The binder, an antibody Fv, covers a surface of the DUF3019 domain-containing protein from Colwelliaceae made up of several strands, a loop and a short helical stretch.

Target: MFSKWDIGVVLLTYGFFSTFTVSAQQQPATIMLSTNLSAMPAKCITLTQGRQCFASVTLRWQAPVKGNYCIYQEGKKQALDCWYNQQQNTTTFEFESSKSLQYKLVAYDQDQVIAHALIEVSWVHEASPRKRRWRLF

Starting design: VH: EVQLQESGAELVRPGTSVKMSCKAAGYTSPFYVIGWVKQRPGHGLEWIGDIMPEFGKTNYNEKFKGKATLTADTSSSTAYMQLSSLTSEDSALYYCARSSVVVKDNDDYWGQGTLVTVSA VL: DIVMTQSPASLSASVGETVTITCRASENIDSDLTWYQQKQGKSPQLLVYNANKLAEGVPSRFSGSGSGTQFSLKINSLQPEDFGSYYCQHINRYPLTFGTGTKLEIK

Here is the predicted structure of the unmutated complex.
Amino acid sequence: MFSKWDIGVVLLTYGFFSTFTVSAQQQPATIMLSTNLSAMPAKCITLTQGRQCFASVTLRWQAPVKGNYCIYQEGKKQALDCWYNQQQNTTTFEFESSKSLQYKLVAYDQDQVIAHALIEVSWVHEASPRKRRWRLF
Amino acid sequence: EVQLQESGAELVRPGTSVKMSCKAAGYTSPFYVIGWVKQRPGHGLEWIGDIMPEFGKTNYNEKFKGKATLTADTSSSTAYMQLSSLTSEDSALYYCARSSVVVKDNDDYWGQGTLVTVSA
Amino acid sequence: DIVMTQSPASLSASVGETVTITCRASENIDSDLTWYQQKQGKSPQLLVYNANKLAEGVPSRFSGSGSGTQFSLKINSLQPEDFGSYYCQHINRYPLTFGTGTKLEIK
């Protein structure tokens, strides 16, 4: 289900974005939406190392231009969510993992990862390793 | 039940090509793929590849690169698969299927299959 | 490529019985497993996605389980309309290979 994206034309468009800082000398800098992907909560705490951690997580994203955007868990073919002709949005899902997982925001038409977020899994107690049995000899 | 409409059965000679079609209902989101699946008796189901019609993006099973070519015409909501250099091993039932690229939108629609028979 | 192996290859069971079909992946696929039912002469139909979530309209007597490399499809209280072939497929990464298939015959 992953497809190749054509990014050649898109790169020329984004490359132009960096070249026009000169024209704004007399006006205050206009704040455009920055590129961002964030998770709330960004940490999931389980009782014991190696157990599945469960949380309802909201991912929030924004981008400087309207476009087609998707959020993927790193290494997954299917998108968690996608938006047509949007500049910002949120998605809420039920996180379930024993490991920290990374998520990426992708500008879909350019096949370009533009932001990352981490949901960290931590624990209160370490997994109980098999203890060395005491031996008489 | 919504189904995709595939083109009719084909009886063709070895060494030729065949092009089949899969007409899908219009979708308001561009985030879907049309996948193609081969089925022969005794061989189960084989994934050939998929295409995102709105973006023209394709993925092929390496086994079918050079054999299958996937295209789409968004104005008619139709995806196509062409099979080239046909042999008797290409005789099979070929399905198209539409799926969302988004895990939350769990829709999955299949065509009725196109039977291809390659006969000397 | 990830090889998907189903067991058993064929199975006969009576109406009312409970059956379990297994699917093994040669590599970790997390929960990116789909189950299809294909009745004789028909297209495949989605039963289970994400390993354990039932598709719309699928009876609750079907259930999926597993993660990683070991997966199961369970059919409780088997009905006459349940006979046919069952396929797993992973969607973790390309190519999206299918399992070897399981033919279920009602006896």

All structures and binding effects here come from computation, and none has been measured in a laboratory. Residues are numbered sequentially along each chain, not by an antibody scheme.

## Round 1

Is heavy-chain K57W predicted to weaken or strengthen association with the target? It weakens it. Lys57, in CDR-H2, grazes the target's Tyr108 and Asp111, while the tryptophan variant cannot be placed reliably. Trading a flexible positive charge for a bulky ring near an aspartate may be the cost. The starting design remains the running best.

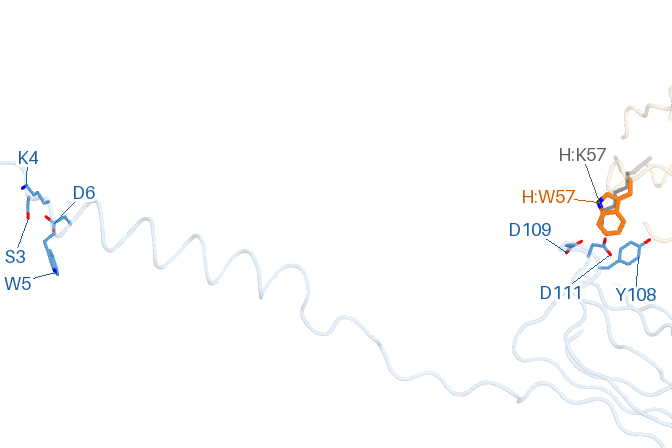
Heavy-chain K57W with target residues including Tyr108, Asp109 and Asp111; the old side chain is gray, the new one orange and the target blue. Only one of the repeated predictions is pictured each time, with dashes for its possible hydrogen bonds; the discussion ignores those that don't recur across predictions.

## Round 2

Does heavy-chain F31G improve predicted affinity? No, it drops sharply. Phe31, in CDR-H1, nestles against the target's Asn68, Cys70, Cys82, Trp83, Tyr84 and Tyr108. Glycine yields no dependable model of the complex, probably because it leaves this largely nonpolar patch uncovered.

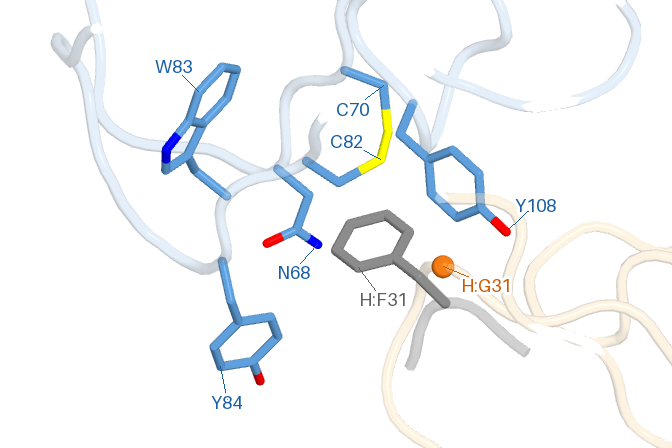
Heavy-chain F31G with target Asn68, Cys70, Cys82, Trp83, Tyr84 and Tyr108.

## Round 3

Compared with the running best, does heavy-chain F31N improve modelled binding? No, it declines steeply, and the binder's position is again uncertain. A small polar amide seems no substitute for a broad hydrophobic ring among the target's cysteines and aromatics.

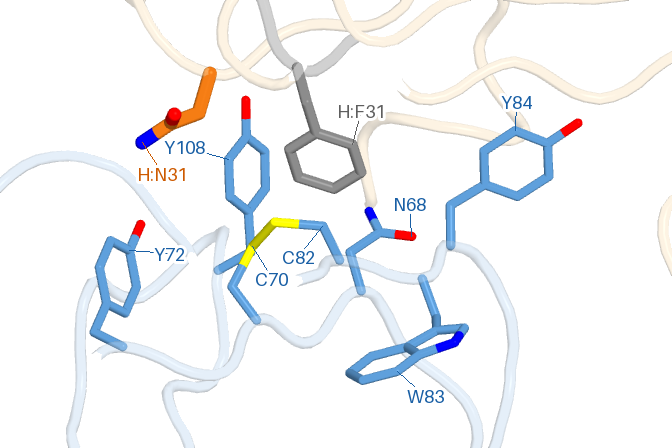
Heavy-chain F31N with target residues including Cys70, Cys82, Trp83 and Tyr84.

## Round 4

Would heavy-chain F31T + F55Y with light-chain D30Q outcompete the running best? No, it is predicted to lose heavily, and no trustworthy arrangement emerges. Besides removing the Phe31 ring, it alters heavy-chain Phe55, which rests on target Tyr108, and neutralizes light-chain Asp30, which forms a salt bridge with target Lys76. Given the previous rounds, losing Phe31 could suffice, but the replacements are not separated.

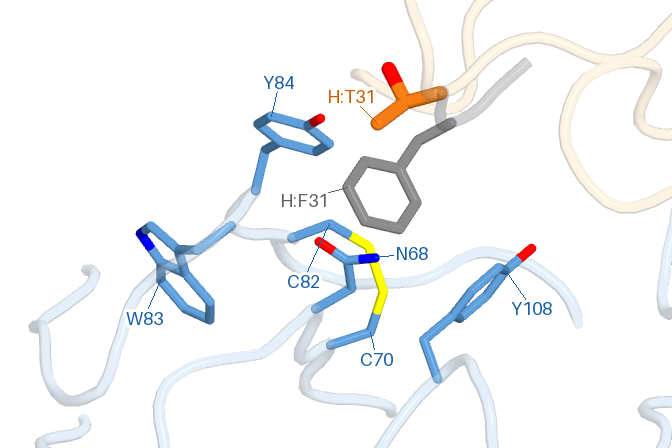
Heavy-chain F31T, laid onto the earlier pose, with target residues including Cys82, Trp83 and Tyr84.

## Round 5

Does heavy-chain D50M give better predicted affinity than the running best? No, poorer. Asp50, in CDR-H2, has no consistent contact with the target, and the methionine variant has no reliable placement, so contacts do not explain the loss.

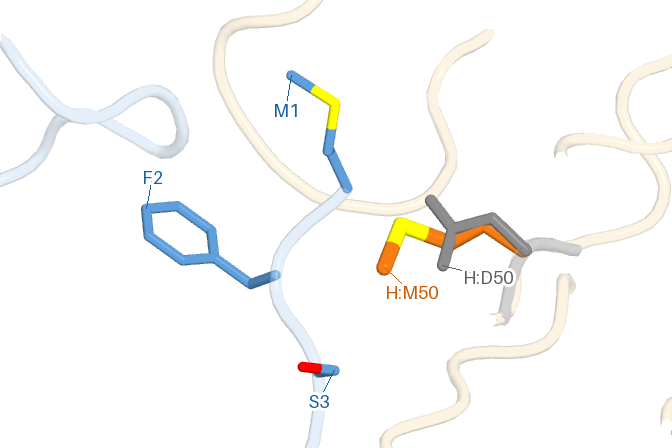
Heavy-chain D50M, laid onto the earlier pose, with target Met1, Phe2 and Ser3.

## Round 6

Does heavy-chain K104F weaken or strengthen the computed association? It weakens it. Lys104, in CDR-H3, forms a salt bridge with target Asp81 and a hydrogen bond with target Thr91. A phenylalanine side chain can make neither, which likely explains the loss, although its own position is unresolved.

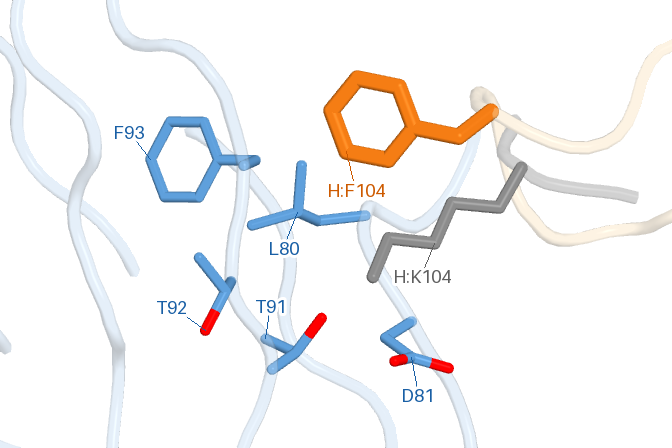
Heavy-chain K104F with target residues including Asp81 and Thr91.

## Round 7

Is light-chain I91T expected to improve affinity? Yes, it improves. Ile91, in CDR-L3, merely leans on target Gln78, whereas threonine hydrogen-bonds to it. Neighboring light-chain Asn92 also gains a backbone-to-backbone hydrogen bond with target Lys77. A smaller, hydroxyl-bearing side chain apparently suits this polar loop, and the variant becomes the running best.

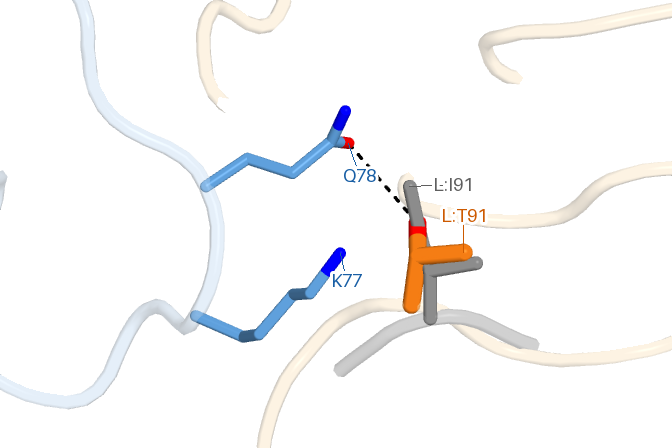
Light-chain I91T with target Lys77 and Gln78.

## Round 8

Against the running best, does heavy-chain D50Y improve predicted binding? No, it declines. Asp50 only brushes target Lys77; tyrosine instead lies against target Trp5 and Asp6, hydrogen-bonding to the latter, and the binder shifts. Heavy-chain Lys104 gains a hydrogen bond to the backbone of target Thr92, but heavy-chain Lys57 loses a salt bridge to target Asp111. Light-chain Asp32 loses its packing on target Lys76, and light-chain Thr91 its bond to target Gln78. With methionine also unfavorable, position 50 may need its charge or small size.

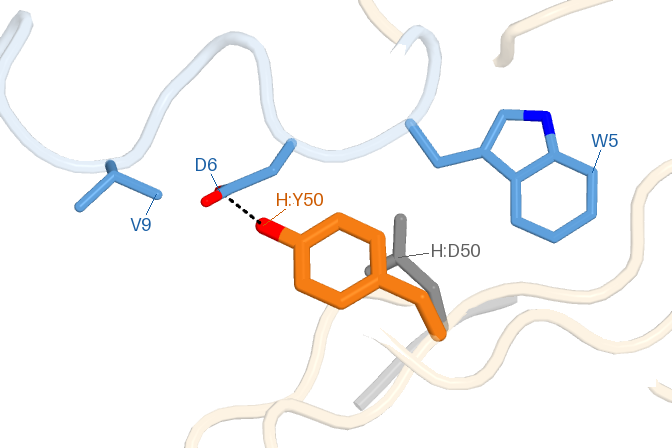
Heavy-chain D50Y, with the old binder laid onto the new pose, beside target Trp5, Asp6 and Val9.

## Round 9

Would heavy-chain M52E outcompete the running best? Yes, the prediction is that it would. Methionine and glutamate both sit against target Tyr108, and heavy-chain Lys57 now presses on target Asp111. Glutamate might help orient that lysine, but the contacts explain little. This replacement is carried forward.

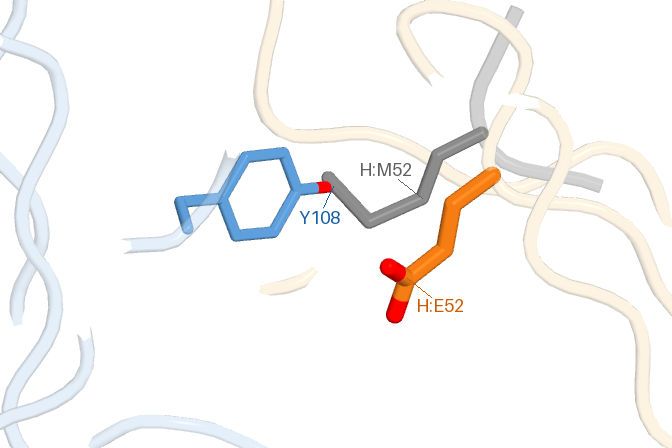
Heavy-chain M52E with target Tyr108.

## Round 10

Does heavy-chain F55Y give better computed affinity? No, about equal. Phe55, in CDR-H2, now rests on target Asp109; tyrosine extends to target Gln110 and Asp111 too, and heavy-chain Val101 picks up target Tyr72. Wider contact alone seems to add little on this acidic patch, and the running best stands.

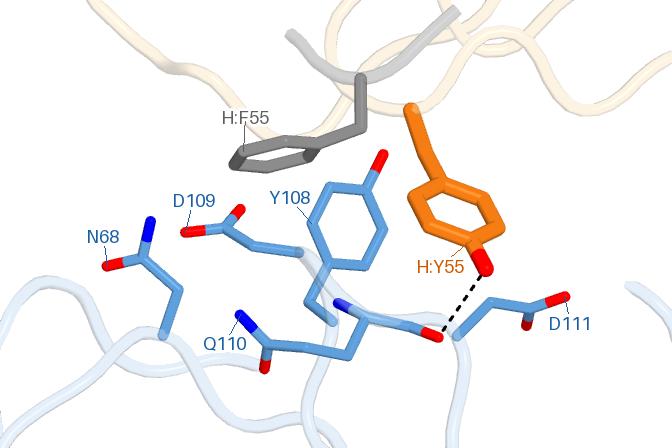
Heavy-chain F55Y with target residues including Asp109, Gln110 and Asp111.

## Round 11

Does heavy-chain V103P weaken or strengthen the modelled association? It does neither. Proline keeps valine's contact with target Gln78 but, lacking a backbone NH, loses the hydrogen bond to target Ala79. In the heavy chain, Phe55 reaches target Asp111, Glu52 and Lys57 lose their packing, and Glu52 and Glu54 approach like charges on the target. Proline's rigidity may offset these costs, but the replacement is not kept.

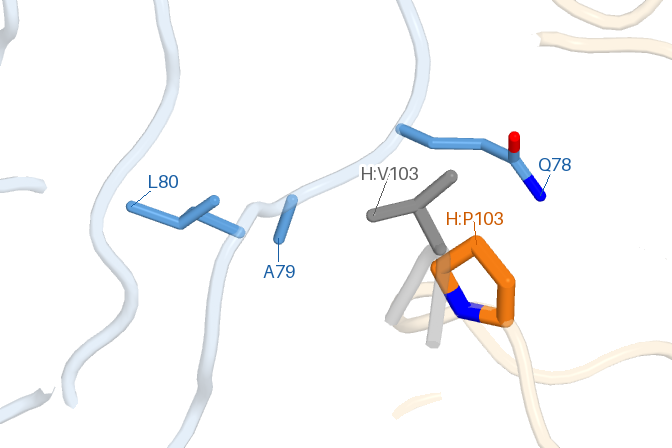
Heavy-chain V103P with target Gln78, Ala79 and Leu80.

## Round 12

Do heavy-chain E52M + V103P and light-chain N92L together improve predicted affinity? No, it drops. Leucine adds contact with target Lys76 and keeps the backbone bond to target Lys77, while proline again forfeits the bond to target Ala79. Methionine stays against target Tyr108, but heavy-chain Phe55 and Lys57 move off the target's aspartates toward its Asn68 and Tyr108. Undoing round 9 is a plausible cause, though not isolated here.

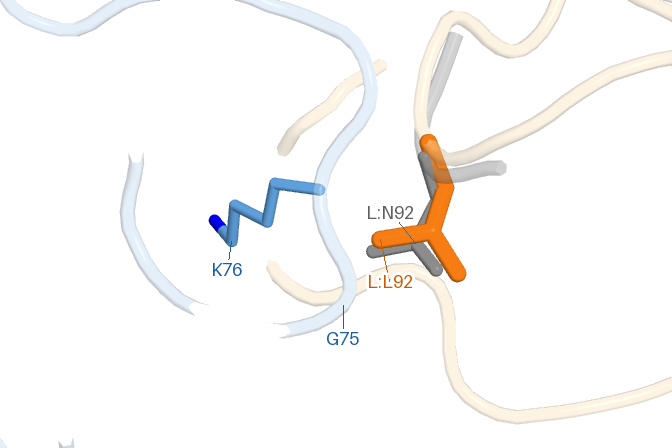
Light-chain N92L with target Gly75 and Lys76.

## Round 13

Relative to the running best, do heavy-chain V33T + E52M and light-chain T91D improve computed binding? No, it declines. Heavy-chain position 33 loses its faint touch on target Lys77, and methionine still meets target Tyr108. Light-chain Thr91 only skims the target loop in this comparison, whereas aspartate packs against and hydrogen-bonds to its Gln78. That gain does not rescue the combination, perhaps because Glu52 is again missing.

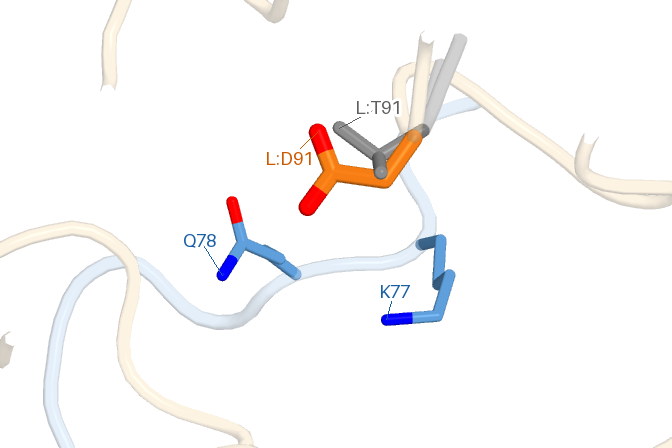
Light-chain T91D with target Lys77 and Gln78.

## Round 14

Would heavy-chain F55R with light-chain S31K + N92L outcompete the running best? Yes, it is expected to. Where phenylalanine rests on target Asp109, arginine spans the target's Tyr108, Asp109 and Asp111, hydrogen-bonding to the Tyr108 backbone and forming a salt bridge with Asp111. Light-chain Leu92 again adds contact with target Lys76, and light-chain Lys31 just reaches target Glu96, which serine does not. Charge complementarity is an appealing explanation, but no replacement can claim the gain alone. All three are carried forward.

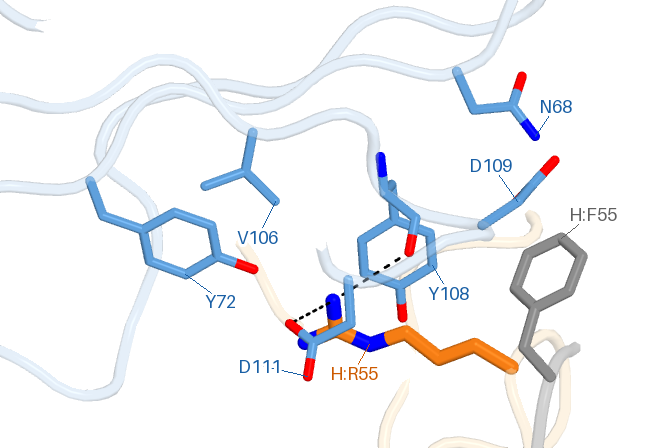
Heavy-chain F55R with target residues including Tyr108, Asp109 and Asp111.

## Round 15

Does heavy-chain E52M + R55Y + V103P give better predicted affinity? No, far poorer. Glu52 by now hydrogen-bonds to target Tyr108, which methionine hardly reaches. Tyrosine covers the same residues as arginine without its salt bridge or hydrogen bond, and proline drops the bond to target Ala79. New hydrogen bonds, from the heavy-chain Pro30 backbone to target Tyr108 and from light-chain Thr91 to target Gln78, apparently cannot make up for these combined losses.

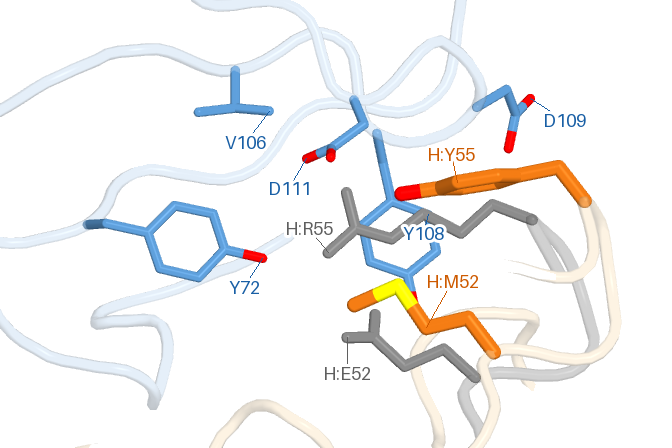
Heavy-chain R55Y + E52M with target residues including Tyr108, Asp109 and Asp111.

## What the target wants

The overall best is the round 14 design, with heavy-chain M52E + F55R and light-chain S31K + I91T + N92L. It is predicted to bind far better than the start, with a confidently modelled interface.

Final design: VH: EVQLQESGAELVRPGTSVKMSCKAAGYTSPFYVIGWVKQRPGHGLEWIGDIEPERGKTNYNEKFKGKATLTADTSSSTAYMQLSSLTSEDSALYYCARSSVVVKDNDDYWGQGTLVTVSA VL: DIVMTQSPASLSASVGETVTITCRASENIDKDLTWYQQKQGKSPQLLVYNANKLAEGVPSRFSGSGSGTQFSLKINSLQPEDFGSYYCQHTLRYPLTFGTGTKLEIK

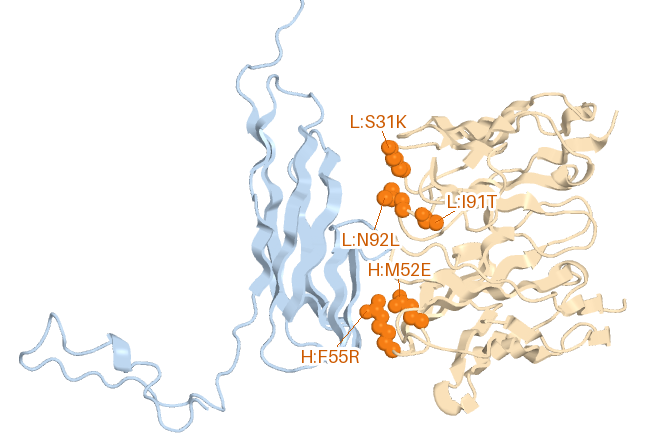
The final complex, with the target pale blue, the binder pale orange and side chains that differ from the start as orange spheres.

On the heavy chain, the predictions favor a large hydrophobic ring at 31, against the patch around target Cys82, Trp83 and Tyr84. They favor glutamate at 52 beside target Tyr108, and positive charges at 55 and 57 facing target Asp111, although Arg55 is never tested alone. Valines 101 to 103 lie along the target's strand and loop, making backbone bonds to its Ala79, and Lys104 pairs with its Asp81.

On the light chain, the favored design meets target Lys76 with Asp30, Asp32 and Leu92, and target Lys77 with Tyr94 and Leu96. Threonine is preferred to isoleucine at 91, though its hydrogen bond comes and goes.

The predictions argue against small or polar replacements for heavy-chain Phe31, aromatics in place of heavy-chain Lys57 or Lys104, and bulky uncharged residues at heavy-chain 50. Added contacts alone are no guarantee of better predicted binding.